# Designing a minibinder against the Actinomycetes mini-circle protein

The target is the mini-circle protein from Actinomycetes.

Target sequence: MTWTTPEVQRPDRTYTADERTALETALDFQRATFLHKCGGLNGEQLVMRPVGRSTLSLLGLARHLAGVERWWFRNHLDGEKDLPWIFFTEDNLEGDFDDGTAESARGDFEIYEREVAAARAAAARHSLDDTFRRPKGQVQDLRCLFLYMTEEYARHNGHADLVREHIDGRTGD

Starting binder sequence: SILEAALAFLRRNPDYYDEVVESEDEDESDYKLSILEQFLERRGVDEDDRVAIIAEVFDAFEEERRQ

Folding the sequences together gives this model.
């Protein structure tokens, strides 16, 4: 039996919350939306680049988002040191999008889910007012990081919508 | 030196440099810069020094490319 990505349901929406809960649930809704867009596909479907000249694939997006989660939450916010690079090397800095294969897809999605869990745990150790420094020296707090990450996911979920539609015609929100 | 290692890194990755400097999306540019930041961290560059070294190496690489 060929492995396929699990089907993921998004959580029910809430319409009132304190600030922290609102920010966390907005990001978690986008995380679930991404997995929902990827659900029920095999590795060959996950590596397809079906939109014109674009190099976007659902697997590439998963690998990319794993890196984004790891870098901002674990490395910058939480200060975790000596984290090895995932999905790219000094010889290929586009390895997140370039190097995924149908055969690596299962492992890559397992890594993505582990990075999300680790990022959530990293965020839980901080208040919204805790800060970190971006590579150009600007100071950002966790409140703004949640907003940034929600924006990052929303943009890529729009990409995933179109990629998924071209793979098997499945549309939607 | 650390500067020479970072310049060699950019020479091997000219598309990376272009993506960082040409991006209109500051957040995406900063994420890409984190790759060079991690390169420096692995070579023992202290957090307080990375911002200045990144700026210096980018200036040096831009000058090198004009020649």
């Amino acid at each position: 039996m060929t492995w396929t990505t699990p089907e993921v349901q998004r959580p029910d929406r809430t319409y009132t919350a304190d600030e922290r809960t609102a920010l966390e649930t907005a990001l978690d809704f986008q995380r679930a939306t991404f997995l929902h867009k990827c659900g029920g596909l095999n590795g060959e479907q996950l590596v397809m680049r079906p939109v014109g000249r674009s190099t976007l694939s659902l697997l590439g997006l998963a690998r990319h988002l794993a890196g984004v989660e790891r870098w901002w939450f674990r490395n910058h916010l939480d200060g975790e040191k000596d984290l090895p690079w995932i999905f790219f090397t000094e010889d290929n800095l586009e390895g997140d999008f370039d190097d995924g294969t149908a055969e690596s897809a299962r492992g890559d999605f397992e890594i993505y889910e582990r990075e999300v869990a680790a990022a959530r745990a990293a965020a839980a150790r901080h208040s919204l007012d805790d800060t970190f420094r971006r590579p150009k020296g600007q100071v950002q707090d966790l409140r703004c990081l949640f907003l940034y990450m929600t924006e990052e996911y929303a943009r890529h979920n729009g990409h995933a919508d179109l990629v998924r539609e071209h793979i098997d015609g499945r549309t939607g929100d | 030196s650390i500067l020479e290692a970072a310049l060699a890194f950019l020479r091997r990755n000219p598309d990376y440099y272009d993506e960082v400097v040409e991006s209109e999306d500051e957040d995406e540019s900063d994420y890409k810069l984190s790759i060079l930041e991690q390169f420096l961290e692995r070579r023992g560059v202290d957090e307080d020094d990375r911002v200045a070294i990144i700026a210096e190496v980018f200036d040096a690489f831009e000058e090198e490319r004009r020649q």

All structures and binding changes described here are computational predictions, unconfirmed by measurement.

## 1. S34N, E41D

Problem: In the starting binder, our first template, S34 rests against target W71, while E41 grazes target N75 and K81. Would you rate S34N with E41D as positive, negative or null for affinity?

Solution: Null, the prediction suggests, so the template stays. N34 still meets target W71, D41 sits near the like-charged target D82, and binder Q38 loses a backbone hydrogen bond, all with little net effect.

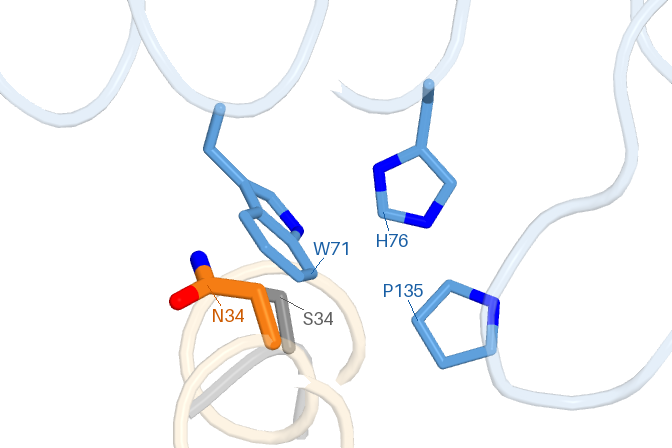
S34N, with the old side chain gray, the new one orange, and target W71, H76 and P135 blue. Only one of the repeated predictions is pictured each time, with dashes for its possible hydrogen bonds; the text goes by what most predictions agree on, which may be fewer bonds.

## 2. N13H

Problem: Binder loop residue N13 lies against target L93. Is binding diminished in the N13H variant?

Solution: No; predicted binding is enhanced, and this becomes the template. H13 keeps the L93 contact, leans on target E90 and hydrogen-bonds to its backbone. The imidazole ring probably helps by offering both a packing surface and a polar group.

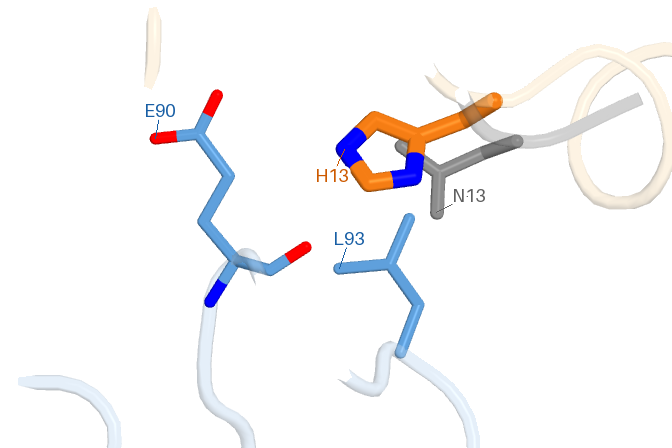
N13H beside target E90 and L93.

## 3. E41I, R42D, E47S

Problem: Binder E41 contacts target K81, R42 skims target L83 to W85, and E47 grazes target R133. Tighter or looser binding after E41I, R42D and E47S?

Solution: Looser, as modelled. I41 meets target D82, D42 has no stable partner, and S47 only brushes target K81. Binder Q38 also leaves target W71. Lost packing may outweigh new salt bridges elsewhere.

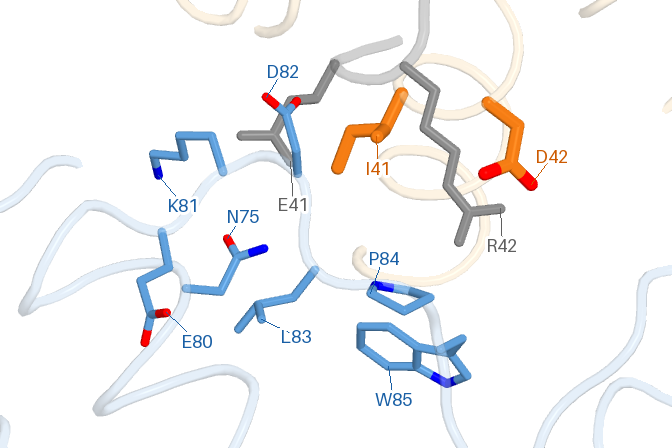
E41I and R42D near target K81, D82 and W85.

## 4. Y31E, E41K

Problem: In binder helix 3, Y31 nestles among target H64, G67, V68, W71 and F88, and E41 touches target K81. Is Y31E with E41K neutral for binding?

Solution: No, it is predicted to be highly detrimental, and no reliable binding arrangement emerges. Losing the ring or reversing the charge could each be responsible.

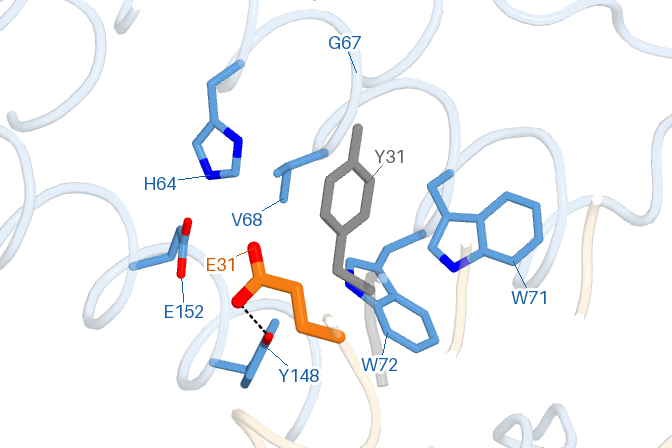
Y31E among target H64, V68, W71 and W72.

## 5. E26D, S34M

Problem: In binder helix 3, E26 hardly reaches target R134 and Q138, and S34 touches only target W71. Should E26D with S34M be avoided?

Solution: No, the pair boosts predicted binding and joins the template. D26 forms a salt bridge with target K136 and a backbone hydrogen bond to target R134. M34 spreads across target W71, W72, H76 and P135, rings that plausibly suit a flexible, nonpolar chain. Either substitution may drive the gain.

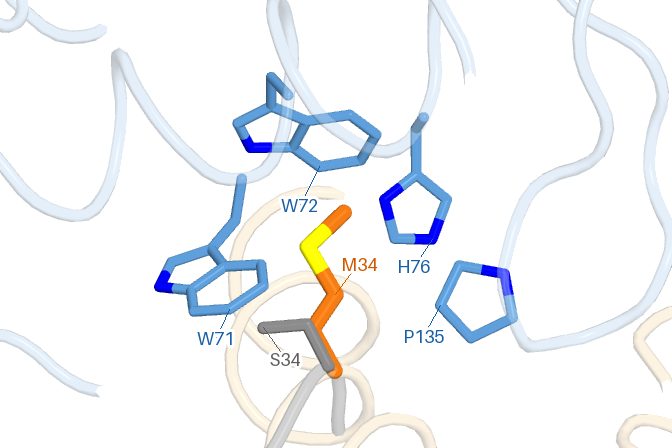
S34M beside target W71, W72, H76 and P135.

## 6. D27N, E37D

Problem: Binder D27 pairs with target R134 and touches Y148; binder E37 hydrogen-bonds to target H76 and touches P135. Is D27N with E37D positive, negative or null for affinity?

Solution: Negative, by prediction. N27 trades the salt bridge for hydrogen bonds to target R134 and E151, while D37 scarcely reaches H76. Lost charge, shorter reach or both probably account for it.

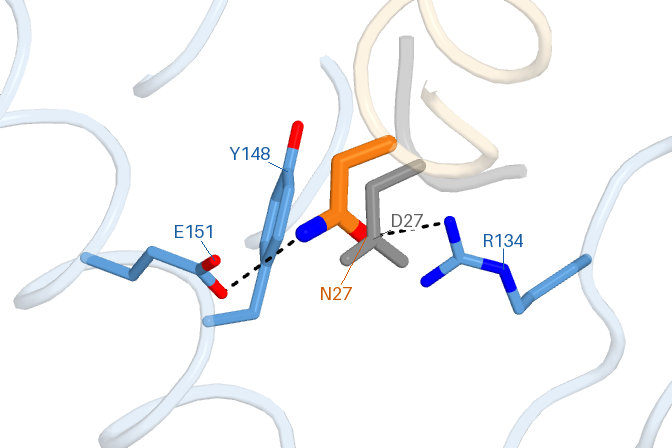
D27N near target R134, Y148 and E151.

## 7. E41K

Problem: Binder E41 lightly touches target N75, K81 and D82. Does E41K diminish binding?

Solution: Yes, computed binding is greatly diminished. K41 hydrogen-bonds to the backbone of target E80, but binder D26 and Y31 lose hydrogen bonds. Lysine may shift the whole helix, and could by itself explain variant 4.

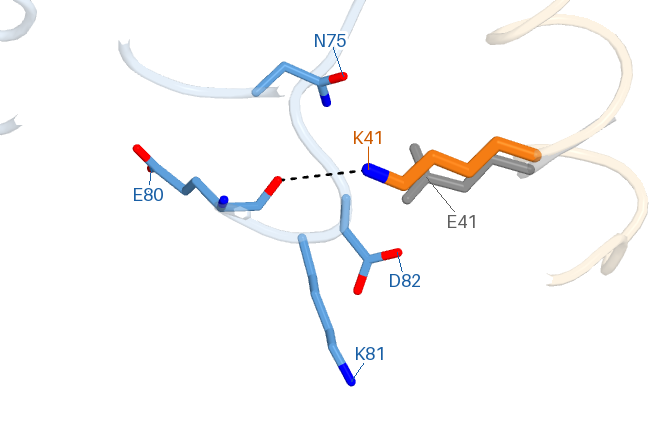
E41K near target N75, E80, K81 and D82.

## 8. Y31K, E37D, R43N

Problem: Binder Y31 sits among target H64, G67, V68, W71 and W72, E37 bonds to target H76, and R43 pairs with target E90. Tighter or looser after Y31K, E37D and R43N?

Solution: Much looser is the prediction, with no dependable complex to inspect. Lysine may suit this largely nonpolar patch poorly, but its effect is not isolated.

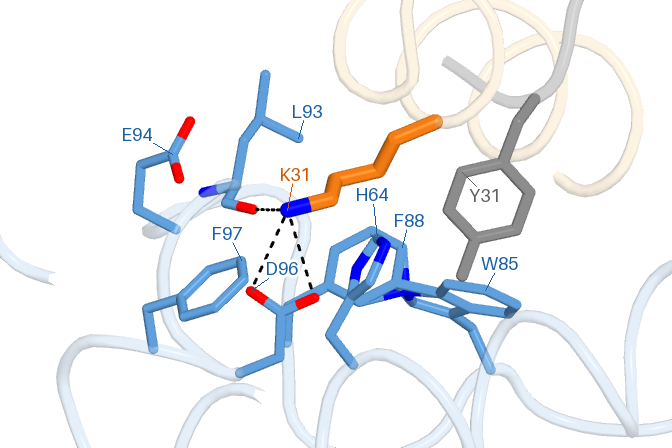
Y31K with target H64, W85, F88 and L93.

## 9. S29A, Y31E, E47Q

Problem: Binder S29 hydrogen-bonds to target K136, Y31 occupies the patch around target V68, and E47, in helix 4, lacks a lasting partner. Are S29A, Y31E and E47Q together neutral?

Solution: No, they are predicted to be beneficial, and all enter the template. A29 only grazes K136, E31 hydrogen-bonds to target H64 despite nearby target E152, and Q47 makes hydrogen bonds with target N75, including its backbone. Binder D30 and E37 gain hydrogen bonds too. These polar contacts apparently more than repay the lost ring.

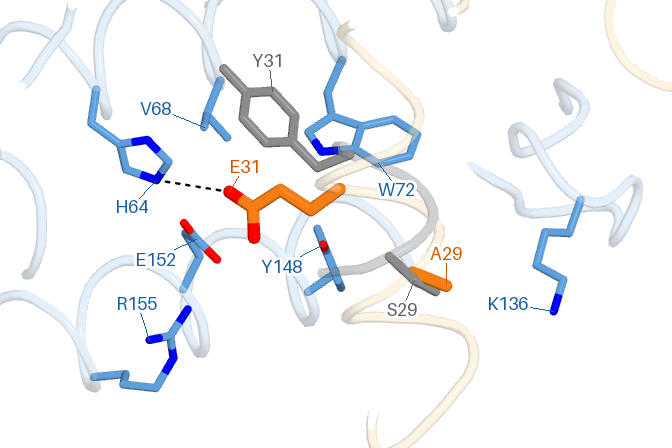
Y31E and S29A with target H64, K136 and E152.

## 10. H13N, M34S, Q47E

Problem: Binder H13 bonds to target E90, M34 covers target W71 and W72, and Q47 bonds to target N75. Should the combination H13N, M34S and Q47E be avoided?

Solution: Yes, predicted binding drops steeply, and the binder's placement becomes uncertain. Undoing three adopted substitutions probably weakens several attachment points at once.

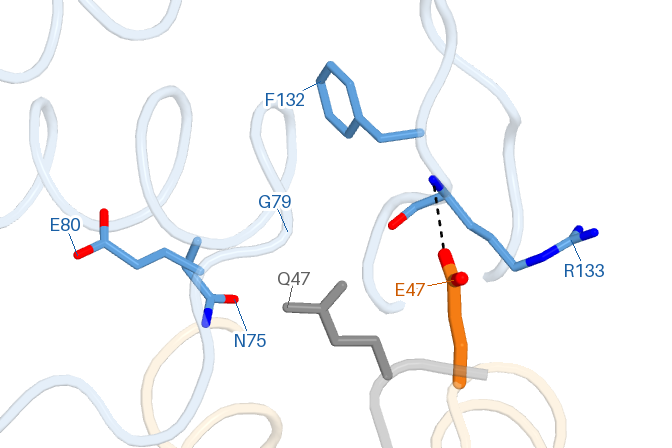
Q47E near target N75, E80 and R133.

## 11. H13N, E31Y

Problem: Binder H13 hydrogen-bonds to the backbone of target E90, and E31 to target H64. How does H13N with E31Y rate for affinity: positive, negative or null?

Solution: Strongly negative, as computed. N13 retains only target L93, and binder D27 leaves target Y148, although Y31 bonds to H64 and touches target V68. Losing histidine is a plausible cause, given variant 2, but tyrosine may contribute.

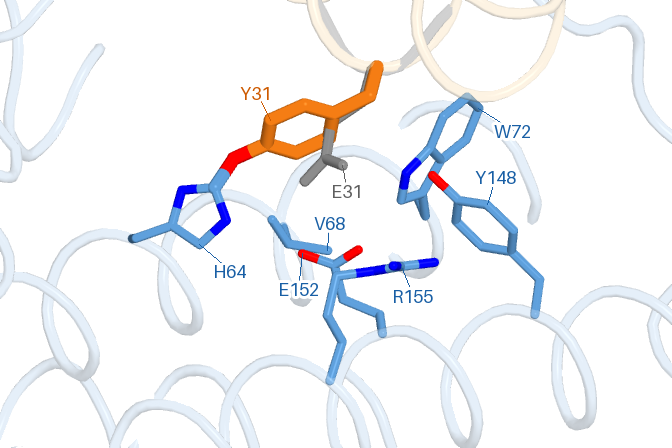
E31Y beside target H64, V68 and E152.

## 12. D30L, Q38S, R42K

Problem: Binder D30 grips target R134 to K136, Q38 lies across target W71, W85 and F88, and R42 also rests on W85. Is binding diminished by D30L, Q38S and R42K?

Solution: Yes, severely in the prediction, which yields no trustworthy complex. Leucine cannot keep aspartate's salt bridge with R134, and serine is probably too short to span three rings.

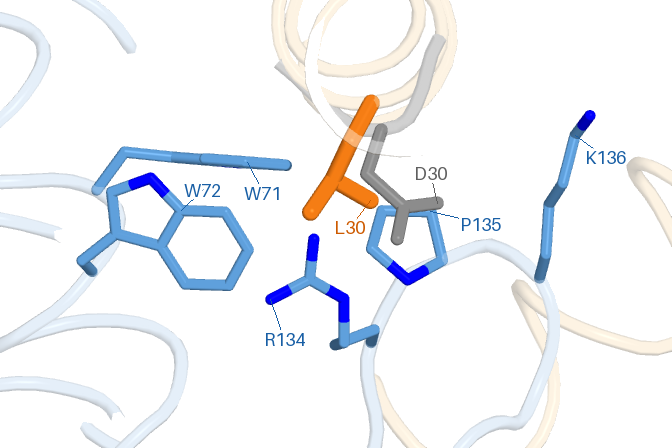
D30L near target R134, P135 and K136.

## 13. A29I, L33Q, R50M

Problem: Binder A29 brushes target K136, L33 leans on target P135 and K136, and R50 hydrogen-bonds to target N75. Do A29I, L33Q and R50M tighten or loosen binding?

Solution: They are expected to loosen it greatly, leaving no convincing fit. Crowding at 29, polarity at 33 and a lost hydrogen bond at 50 are all possible causes.

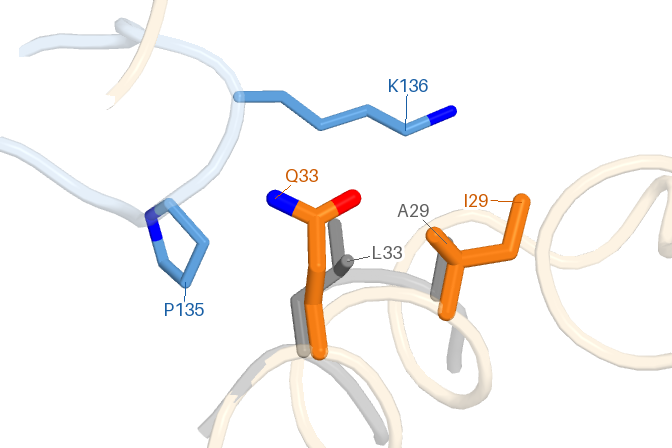
L33Q and A29I beside target P135 and K136.

## 14. R42E, R50I

Problem: Binder R42 lies on target W85, and R50 bonds to target N75. Is R42E with R50I a neutral change?

Solution: No, it is modelled as very detrimental. E42 hydrogen-bonds to W85 but approaches the negative target E90. I50 has no stable contact, and binder Q47 loses its bond to the N75 backbone. Both repulsion and a weaker hold on N75 may matter.

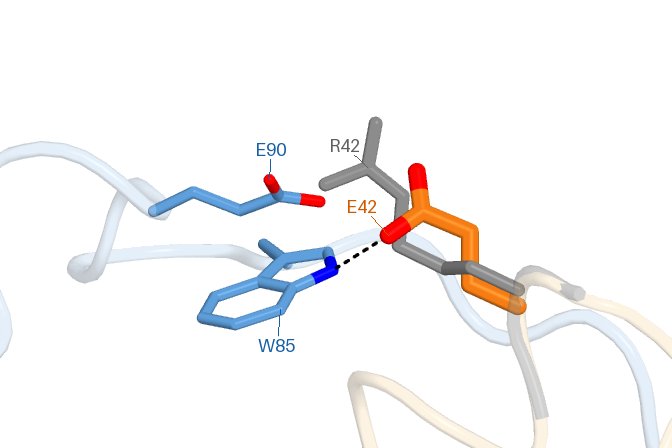
R42E near target W85 and E90.

## 15. L33A, Q38Y, R43L

Problem: Binder L33 touches target P135 and K136, Q38 spans target W71, W85 and F88, and R43 pairs with target E90. Should we avoid combining L33A, Q38Y and R43L?

Solution: Yes, computed binding drops. Y38 adds target P84, but A33 loses K136 and L43 loses the salt bridge. The extra aromatic contact seems not to compensate.

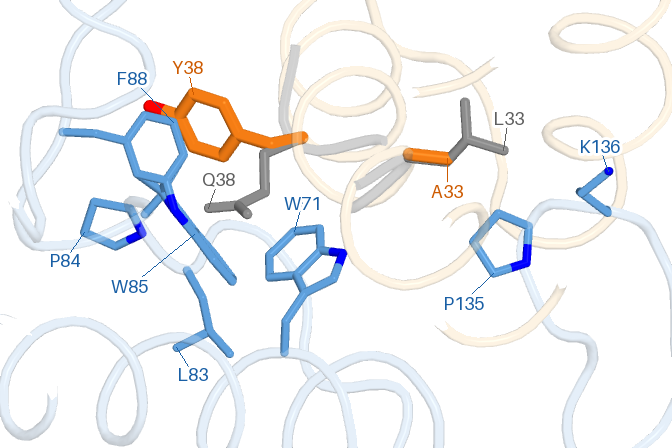
Q38Y and L33A with target W71, W85, F88 and P135.

## 16. F9W, H13F, Y16L

Problem: Binder F9 (helix 1), H13 and Y16 (helix 2) surround target L93, with H13 also bonded to target E90. Are F9W, H13F and Y16L together positive, negative or null?

Solution: Markedly negative for predicted affinity. All three still touch L93, and W9 takes over the backbone bond to E90. Binder R12 switches its salt bridge from target E90 to D91. These contacts do not explain so large a loss.

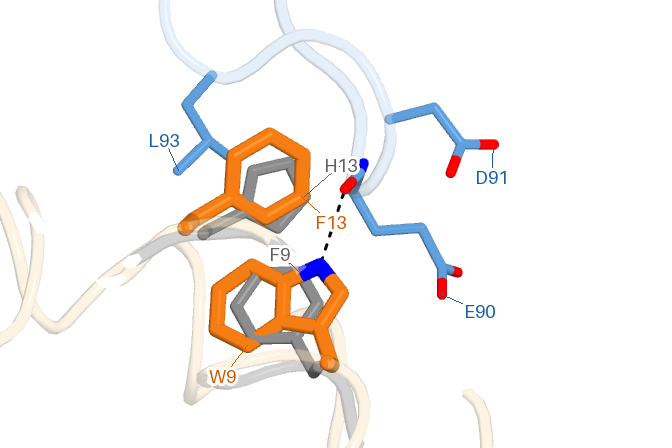
H13F and F9W beside target E90, D91 and L93.

## 17. D27M

Problem: Binder D27 makes a salt bridge with target R134 and touches target Y148. Is binding diminished in the D27M variant?

Solution: Yes, predicted binding is diminished. M27 packs against both and makes a backbone hydrogen bond to R134, but carries no charge. Together with variant 6, this suggests that the salt bridge matters.

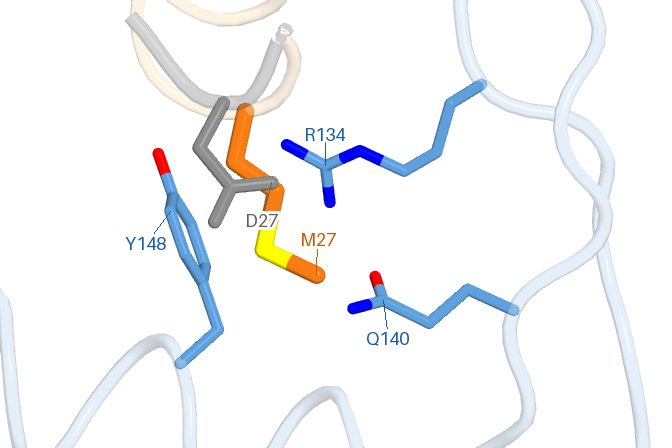
D27M near target R134, Q140 and Y148.

## 18. E37L

Problem: Binder E37 hydrogen-bonds to target W71 and H76 and rests against target P135. Tighter or looser after E37L?

Solution: Far looser, as predicted, with no reliable placement. Leucine's side chain cannot form hydrogen bonds. Since both variants with the shorter aspartate also fare poorly, this site probably needs polarity and reach together.

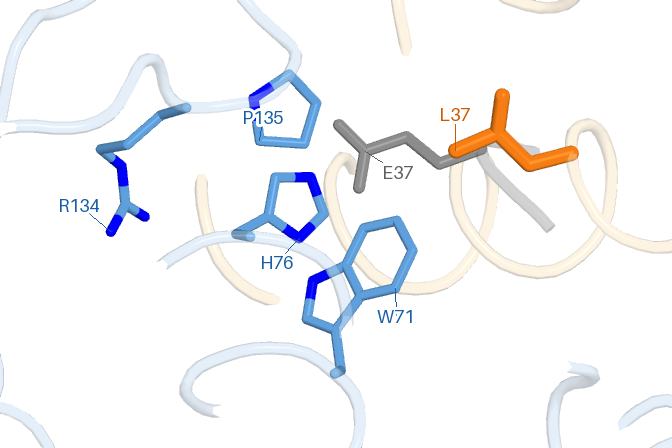
E37L among target W71, H76, R134 and P135.

## 19. R43V

Problem: Binder R43 forms a salt bridge with target E90. Is R43V neutral as far as binding goes?

Solution: Yes, it is predicted to be roughly neutral, and the template keeps R43. V43 has no lasting target contact, so this bridge seems dispensable, perhaps because binder R12 also pairs with E90.

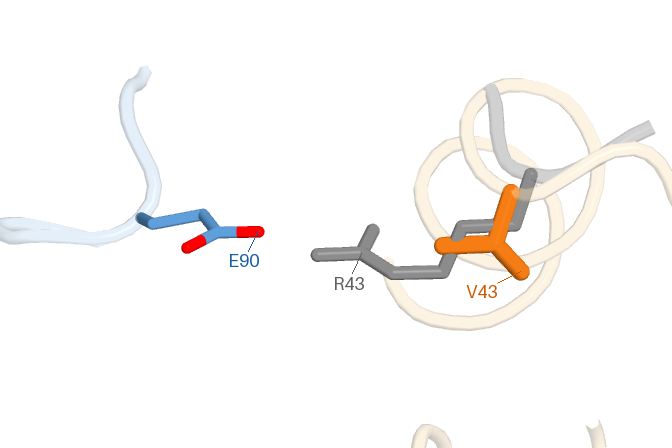
R43V near target E90.

## What the target wants

The best design is variant 9, carrying N13H, E26D, S29A, Y31E, S34M and E47Q. It is predicted to bind far better than the starting binder, with a confidently modelled interface.

Final sequence: SILEAALAFLRRHPDYYDEVVESEDDDEADEKLMILEQFLERRGVDQDDRVAIIAEVFDAFEEERRQ

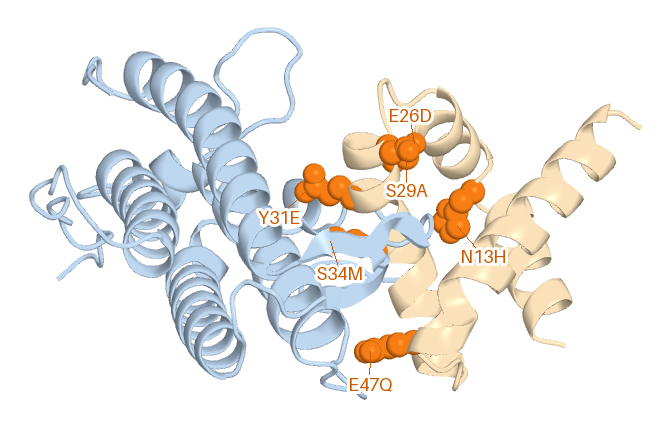
The final complex, with the target pale blue, the binder pale orange and the substituted side chains as orange spheres.

The predictions favor an interface carried by binder helix 3. Its acidic D26, D27 and D30 meet target R134 and K136, nonpolar L33 lies on target P135, and the long side chains of M34 and Q38 cover the target's aromatic patch around W71. Glutamates at binder positions 31 and 37 supply hydrogen bonds to target H64, W71 and H76. Outside this helix, binder F9, H13 and Y16 enclose target L93, while polar Q47 and R50 hold target N75.

Single substitutions give the clearest guidance: the predictions favor histidine at 13, aspartate at 27 and glutamate at 37, and disfavor lysine at 41, while position 43 tolerates valine. Less certainly, because the evidence comes from combined substitutions, they argue against acids at 42, nonpolar residues at 30 or 50, and small side chains at 33, 34 or 38.